Substitutions in an antibody Fv against a ribonuclease P protein

The target is the ribonuclease P protein component of Anaerococcus: MEKRISLRKDLDFQRVYKKNKAFYNRDFTVLIKNNGLNHPRFGITISKKIGKANQRNSLKRKLREILRLNYASINGVDIVIIPKKHTTDFTYDKLKKSLGHVLSKAFKKNIVYYDK

The starting Fv has heavy (HC) and light (LC) chains, each numbered sequentially: VH: EVQLVQSGAEVKKPGSSVKVSCKASGGTFSEDVISWVRQAPGQGLEWMGAIVVRFGVANYAQKFQGRVTITADESTSTAYMELSSLRSEDTAVYYCARGDESPAELGYWGQGTLVTVSS VL: NFMLTQPHSVSESPGKTVTISCTRSSGSIGEADVQWYQQRPGSAPTTVIYENTKRHSGVPDRFSGSIDSSSNSASLTISGLKTEDEADYYCQSFDYDVNVVVFGGGTKLTVL

All structures and binding changes are computed rather than measured, and reflect how a prediction model rates each variant's interface.

1. The first mutant combines HC Phe55→Met, HC Asn59→Ser and LC Phe94→Tyr. In the starting Fv, the initial reference, HC Phe55 rests against target Tyr17, Leu31 and Ile82, while the other two contact target Tyr24. The prediction is a probable loss in affinity. No reliable complex emerges, and the loss cannot be assigned to one substitution.

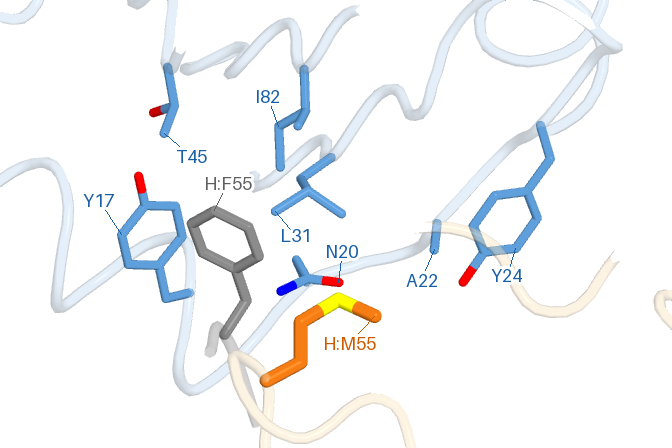
HC Phe55→Met, with the old side chain gray, the new one orange, and target residues including Tyr17, Leu31 and Ile82 blue. Each close-up shows one of several predicted models, with close polar atoms joined by dashes; the text follows the consensus of the predictions, so the two can differ.

2. HC Glu101→Trp changes a CDR-H3 residue that makes a backbone hydrogen bond to target Thr29. In the model, this mutant performs better than the reference and replaces it. Tryptophan keeps the bond and adds packing against target Thr45 and Ile82. Burying nonpolar surface probably outweighs the contacts lost by HC Glu31 and Ser102.

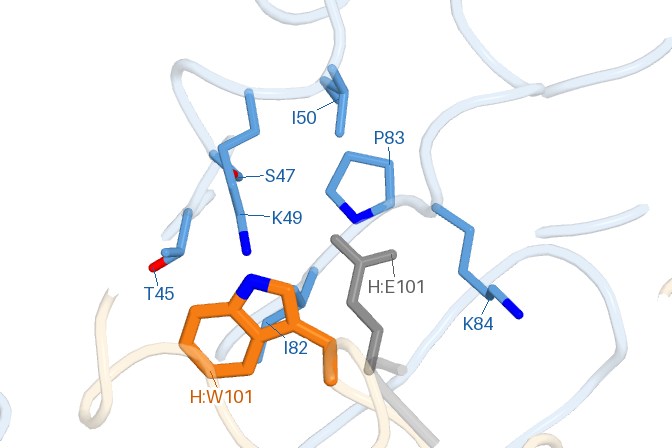
HC Glu101→Trp near target Thr45, Ile82 and Lys84.

3. HC Phe55→Tyr adds a hydroxyl to a CDR-H2 ring that now sits among target Phe13, Leu31, Val80 and Ile82. Its computed effect on binding is unfavorable. Tyrosine lies against target Tyr17 instead, and HC Val57 and Trp101 lose some packing. In this setting, the hydrophobic patch may accommodate the hydroxyl poorly.

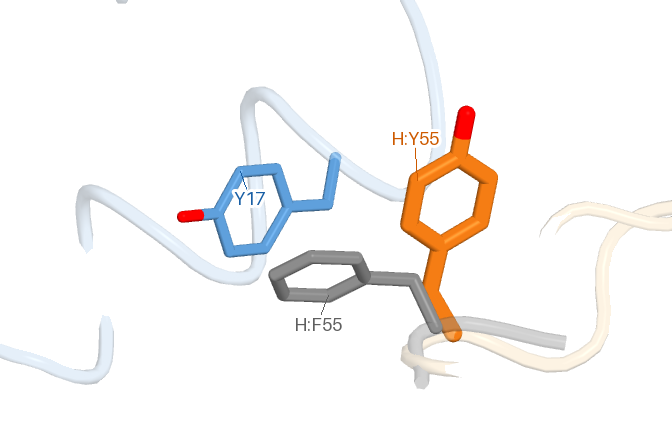
HC Phe55→Tyr beside target Tyr17, with the old binder laid onto the new pose.

4. HC Trp101→Leu removes the ring that covers target Thr45 and Ile82. So altered, the Fv is expected to bind about as strongly, and the reference keeps tryptophan. Leucine preserves the backbone bond and meets target Ser47, Lys49 and Lys84, although HC Glu31 loses its salt bridge. Either nonpolar side chain apparently finds useful packing here.

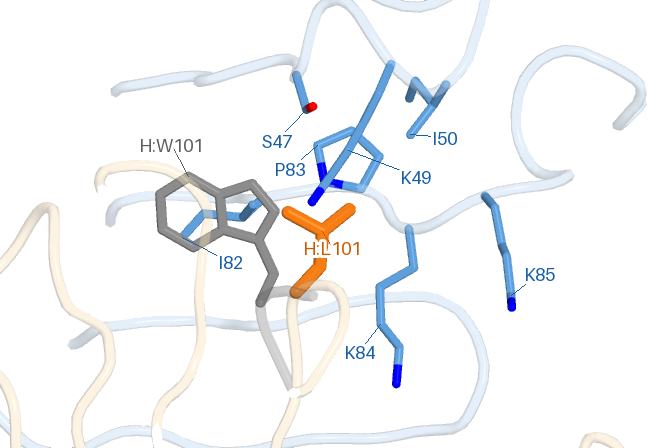
HC Trp101→Leu among target Ser47, Lys49, Ile82 and Lys84.

5. HC Pro103→Tyr replaces a CDR-H3 proline that lies against target Tyr24. The mutant is predicted to lose much affinity. It cannot be placed on the target with confidence. Proline restricts the backbone and takes little room, so tyrosine may loosen the loop or crowd the target ring.

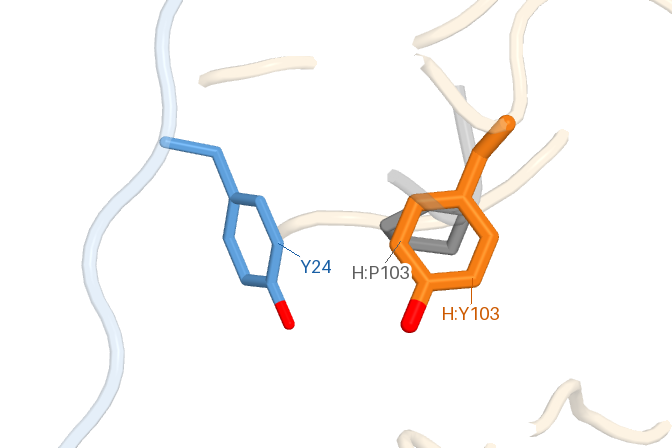
HC Pro103→Tyr beside target Tyr24.

6. HC Arg54→Gln removes a positive charge from a CDR-H2 residue that only grazes target Gln14 and Thr45. The model points to a drop in affinity. Glutamine brushes target Tyr17 and Thr45, and HC Val57 loses contact with target Lys21. These small shifts do not clearly explain the result.

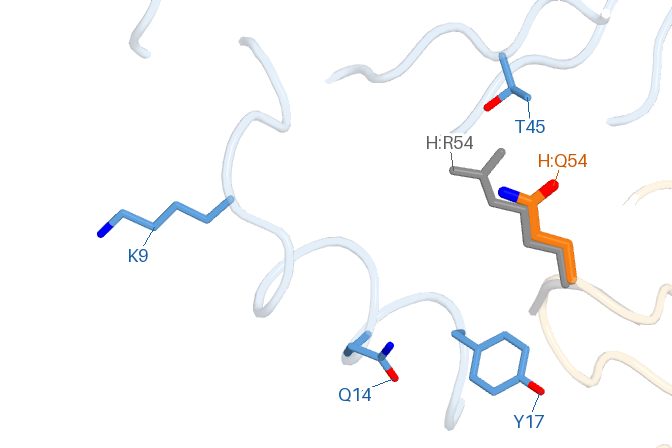
HC Arg54→Gln near target Gln14, Tyr17 and Thr45.

7. HC Pro103→Trp again replaces the proline next to target Tyr24. In predicted binding, the mutant fares far worse than the reference. No dependable pose is found. Two aromatic replacements with the same outcome suggest that the site needs proline's compactness, its rigidity, or both.

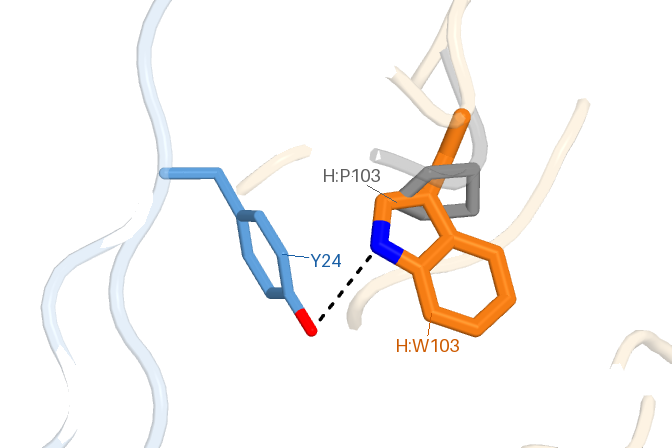
HC Pro103→Trp beside target Tyr24.

8. HC Glu31→Ile comes with LC Ala32→Val and LC Phe94→Arg. The glutamate bonds to target Ser47 and Lys49, the alanine skims target Arg26, and the phenylalanine meets target Tyr24. The modelled effect on binding is strongly unfavorable. The geometry is uncertain, but removing an acid and adding a base plausibly suits this lysine-rich surface badly.

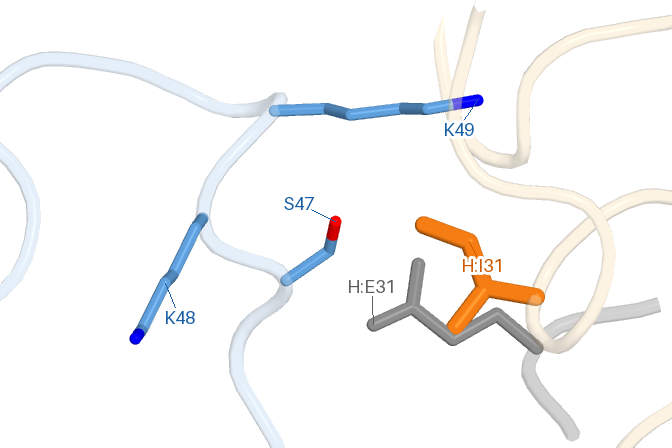
HC Glu31→Ile near target Ser47, Lys48 and Lys49.

9. HC Asn59→Gly is paired with LC Asn99→Asp. The HC asparagine hydrogen-bonds to target Tyr24; the LC one, in CDR-L3, touches that ring and bonds to the backbone of target Ala22. With both substitutions, the Fv is expected to bind far more strongly, and it becomes the reference. Aspartate stays against target Tyr24, bonds to its backbone and forms a salt bridge with target Lys105, while glycine makes no lasting contact. The charge pair is a plausible cause, though neither substitution is tested alone.

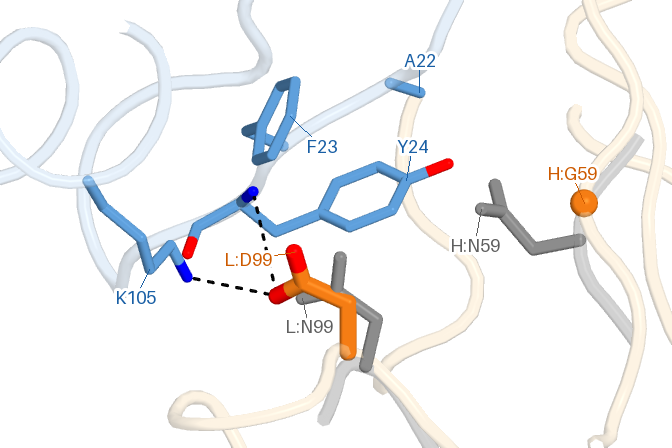
LC Asn99→Asp and HC Asn59→Gly with target Ala22, Tyr24 and Lys105.

10. This mutant carries HC Thr28→Ile, Phe55→Tyr and Gly59→Asn. Only the phenylalanine has steady contacts beforehand, with target Phe13, Leu31, Thr45, Val80 and Ile82. The mutant gains predicted affinity and is the new reference. Isoleucine leans on target Lys49, and the restored asparagine meets target Lys21 and Ala22, bonding to the latter's backbone. Unlike in mutant 3, tyrosine stays in the hydrophobic patch and hydrogen-bonds to target Thr45. A polar partner may make its hydroxyl tolerable, but the three contributions cannot be separated.

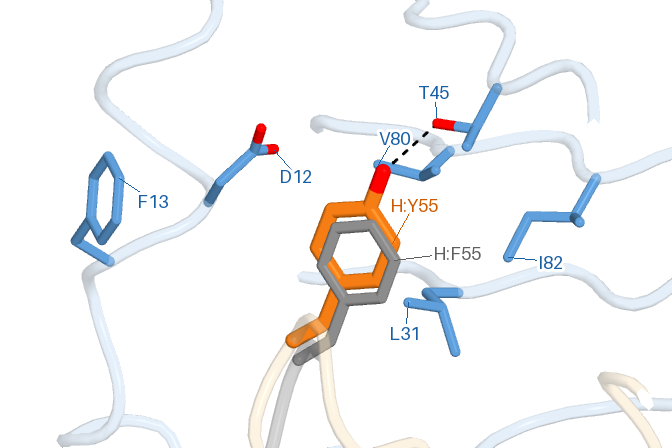
HC Phe55→Tyr among target Leu31, Thr45, Val80 and Ile82.

11. HC Tyr55→Lys replaces the ring that contacts target Leu31, Thr45, Val80 and Ile82. A loss in affinity is the predicted result. The Fv adopts a different pose, with lysine only just reaching target Tyr17. A charged, flexible chain probably makes a poor filling for the nonpolar patch.

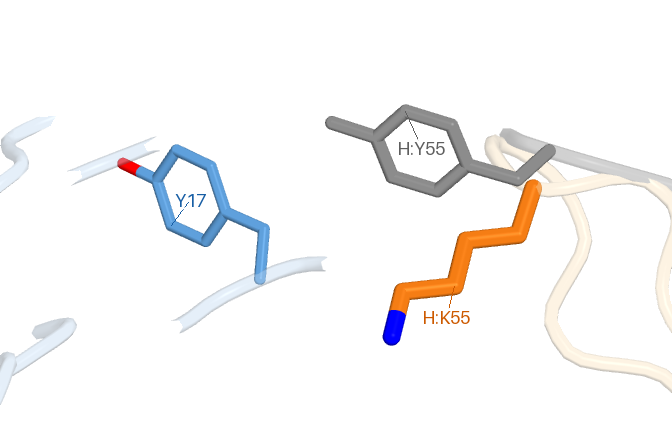
HC Tyr55→Lys beside target Tyr17, with the old binder laid onto the new pose.

12. HC Val52→Asp, HC Val57→His and LC Tyr96→Gln come together. HC Val52 lightly touches target Ala22, Tyr24 and Leu31; HC Val57 covers target Asn20 to Ala22 and Leu31; LC Tyr96 lies along target Tyr24 to Arg26. The mutant performs far worse than the reference in the model. No trustworthy pose results. All three substitutions raise polarity at the interface, which may disrupt packing.

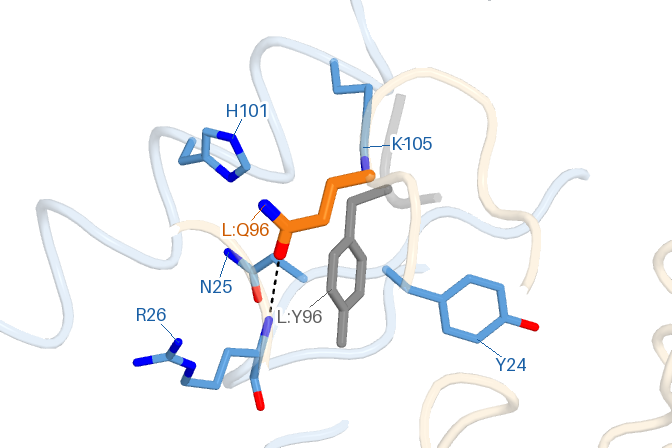
LC Tyr96→Gln near target Tyr24, Asn25 and Arg26.

13. HC Glu31→Gln and HC Ser102→Trp alter, respectively, the partner of target Ser47 and Lys49 and a small residue against target Tyr24. Their computed effect on binding is very unfavorable. The complex cannot be modelled reliably. Glutamine cannot form a salt bridge and tryptophan may not fit, so either could be responsible.

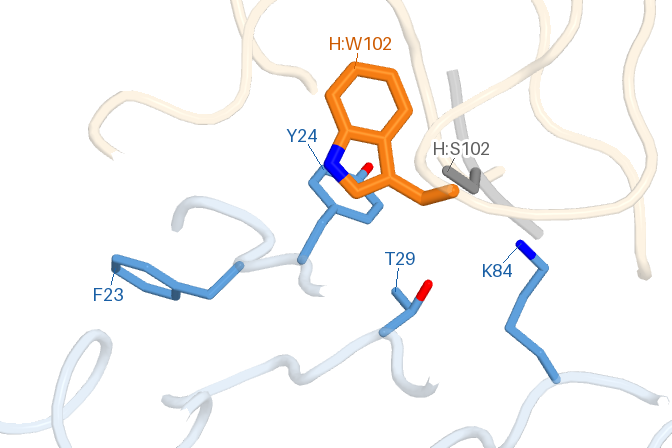
HC Ser102→Trp near target Tyr24, Thr29 and Lys84, with the mutant laid onto the earlier design's pose.

14. LC Tyr96→Val shrinks the CDR-L3 residue that spans target Tyr24, Asn25 and Arg26 and makes a backbone hydrogen bond to target Lys105. With this substitution, the Fv is predicted to bind far less strongly. Valine keeps the bond but rests on target His101 instead, and HC Asn59 loses its packing against target Ala22. The broad aromatic side chain therefore seems to be what matters.

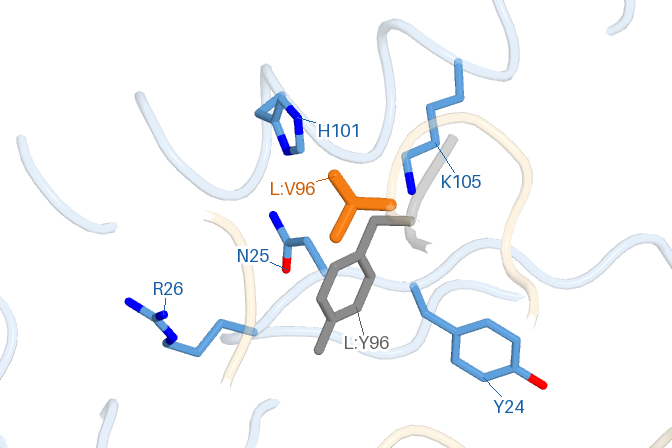
LC Tyr96→Val with target Tyr24, Arg26, His101 and Lys105.

15. HC Val52→Ile adds one carbon to a residue in light contact with target Ala22, Tyr24 and Leu31. The mutant loses modelled affinity. Isoleucine also grazes target Thr29, but HC Val57 and Asn59 no longer pack against target Ala22. The extra bulk may nudge CDR-H2 out of place.

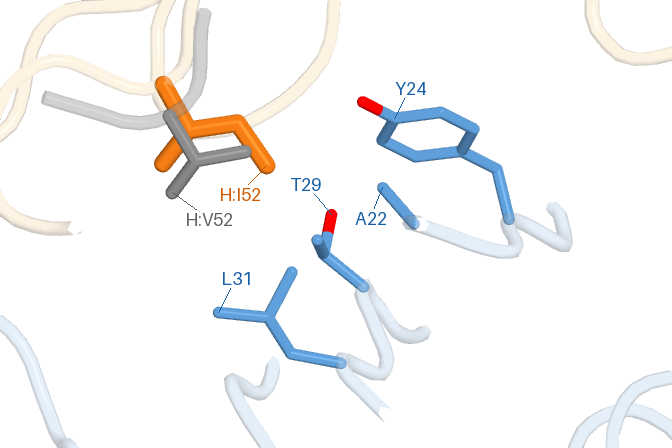
HC Val52→Ile among target Ala22, Tyr24, Thr29 and Leu31.

16. HC Val53→Asp joins LC Ala32→Arg and LC Phe94→Leu. The valine has no stable target contact, the alanine skims target Arg26, and the phenylalanine meets target Tyr24. The prediction is a large loss in affinity. Aspartate remains unengaged, arginine reaches target His86, and leucine still touches target Tyr24. Elsewhere, HC Glu31 loses its salt bridge and LC Gly30 its backbone bond to target Arg26, so the damage may be indirect.

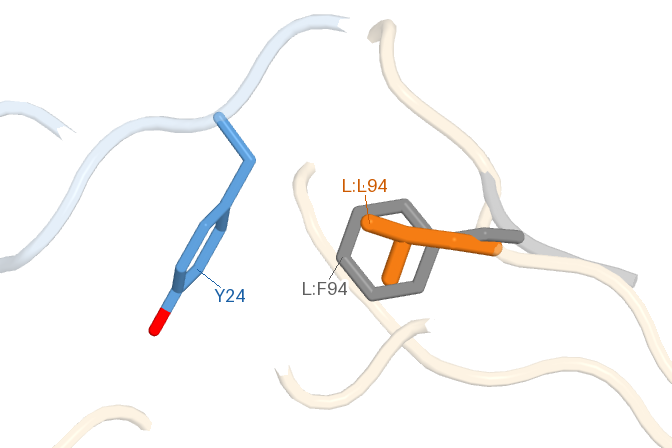
LC Phe94→Leu beside target Tyr24.

The best design overall is mutant 10, which is predicted to bind far better than the start and has a confidently modelled interface. It carries HC Thr28→Ile, HC Phe55→Tyr, HC Glu101→Trp and LC Asn99→Asp, with HC Asn59 restored.

Its sequence is: VH: EVQLVQSGAEVKKPGSSVKVSCKASGGIFSEDVISWVRQAPGQGLEWMGAIVVRYGVANYAQKFQGRVTITADESTSTAYMELSSLRSEDTAVYYCARGDWSPAELGYWGQGTLVTVSS VL: NFMLTQPHSVSESPGKTVTISCTRSSGSIGEADVQWYQQRPGSAPTTVIYENTKRHSGVPDRFSGSIDSSSNSASLTISGLKTEDEADYYCQSFDYDVDVVVFGGGTKLTVL

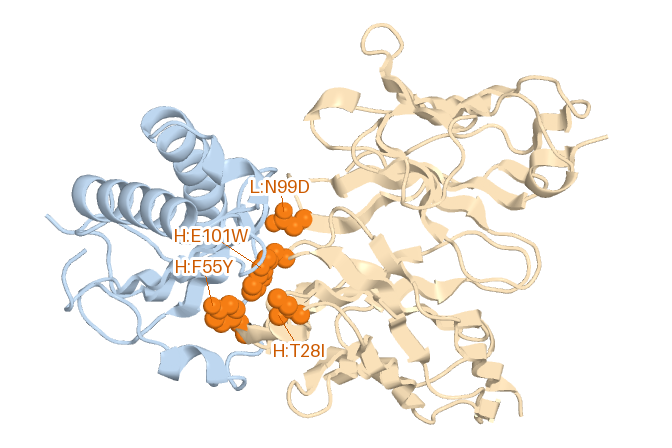
The final complex, with the target pale blue, the binder pale orange, and side chains that differ from the start as orange spheres.

The predictions favor a binder that meets this target's positive charges with acids: HC Glu31 and Asp100 at target Lys49, LC Asp33 at target Arg26, and LC Asp99 at target Lys105. They favor enclosing target Tyr24 with compact HC Ser102 and Pro103 and aromatic LC Phe94 and Tyr96. The hydrophobic patch of target Leu31, Val80 and Ile82 suits an aromatic ring at HC 55, either phenylalanine or a tyrosine able to bond to target Thr45. HC 101 does comparably well with tryptophan or leucine.

They disfavor large aromatics at HC 103, lysine at HC 55, extra bulk at HC 52, glutamine in place of HC Arg54, and loss of the LC Tyr96 ring. Removing the acid at HC 31 also looks risky, although that evidence comes only from combined substitutions.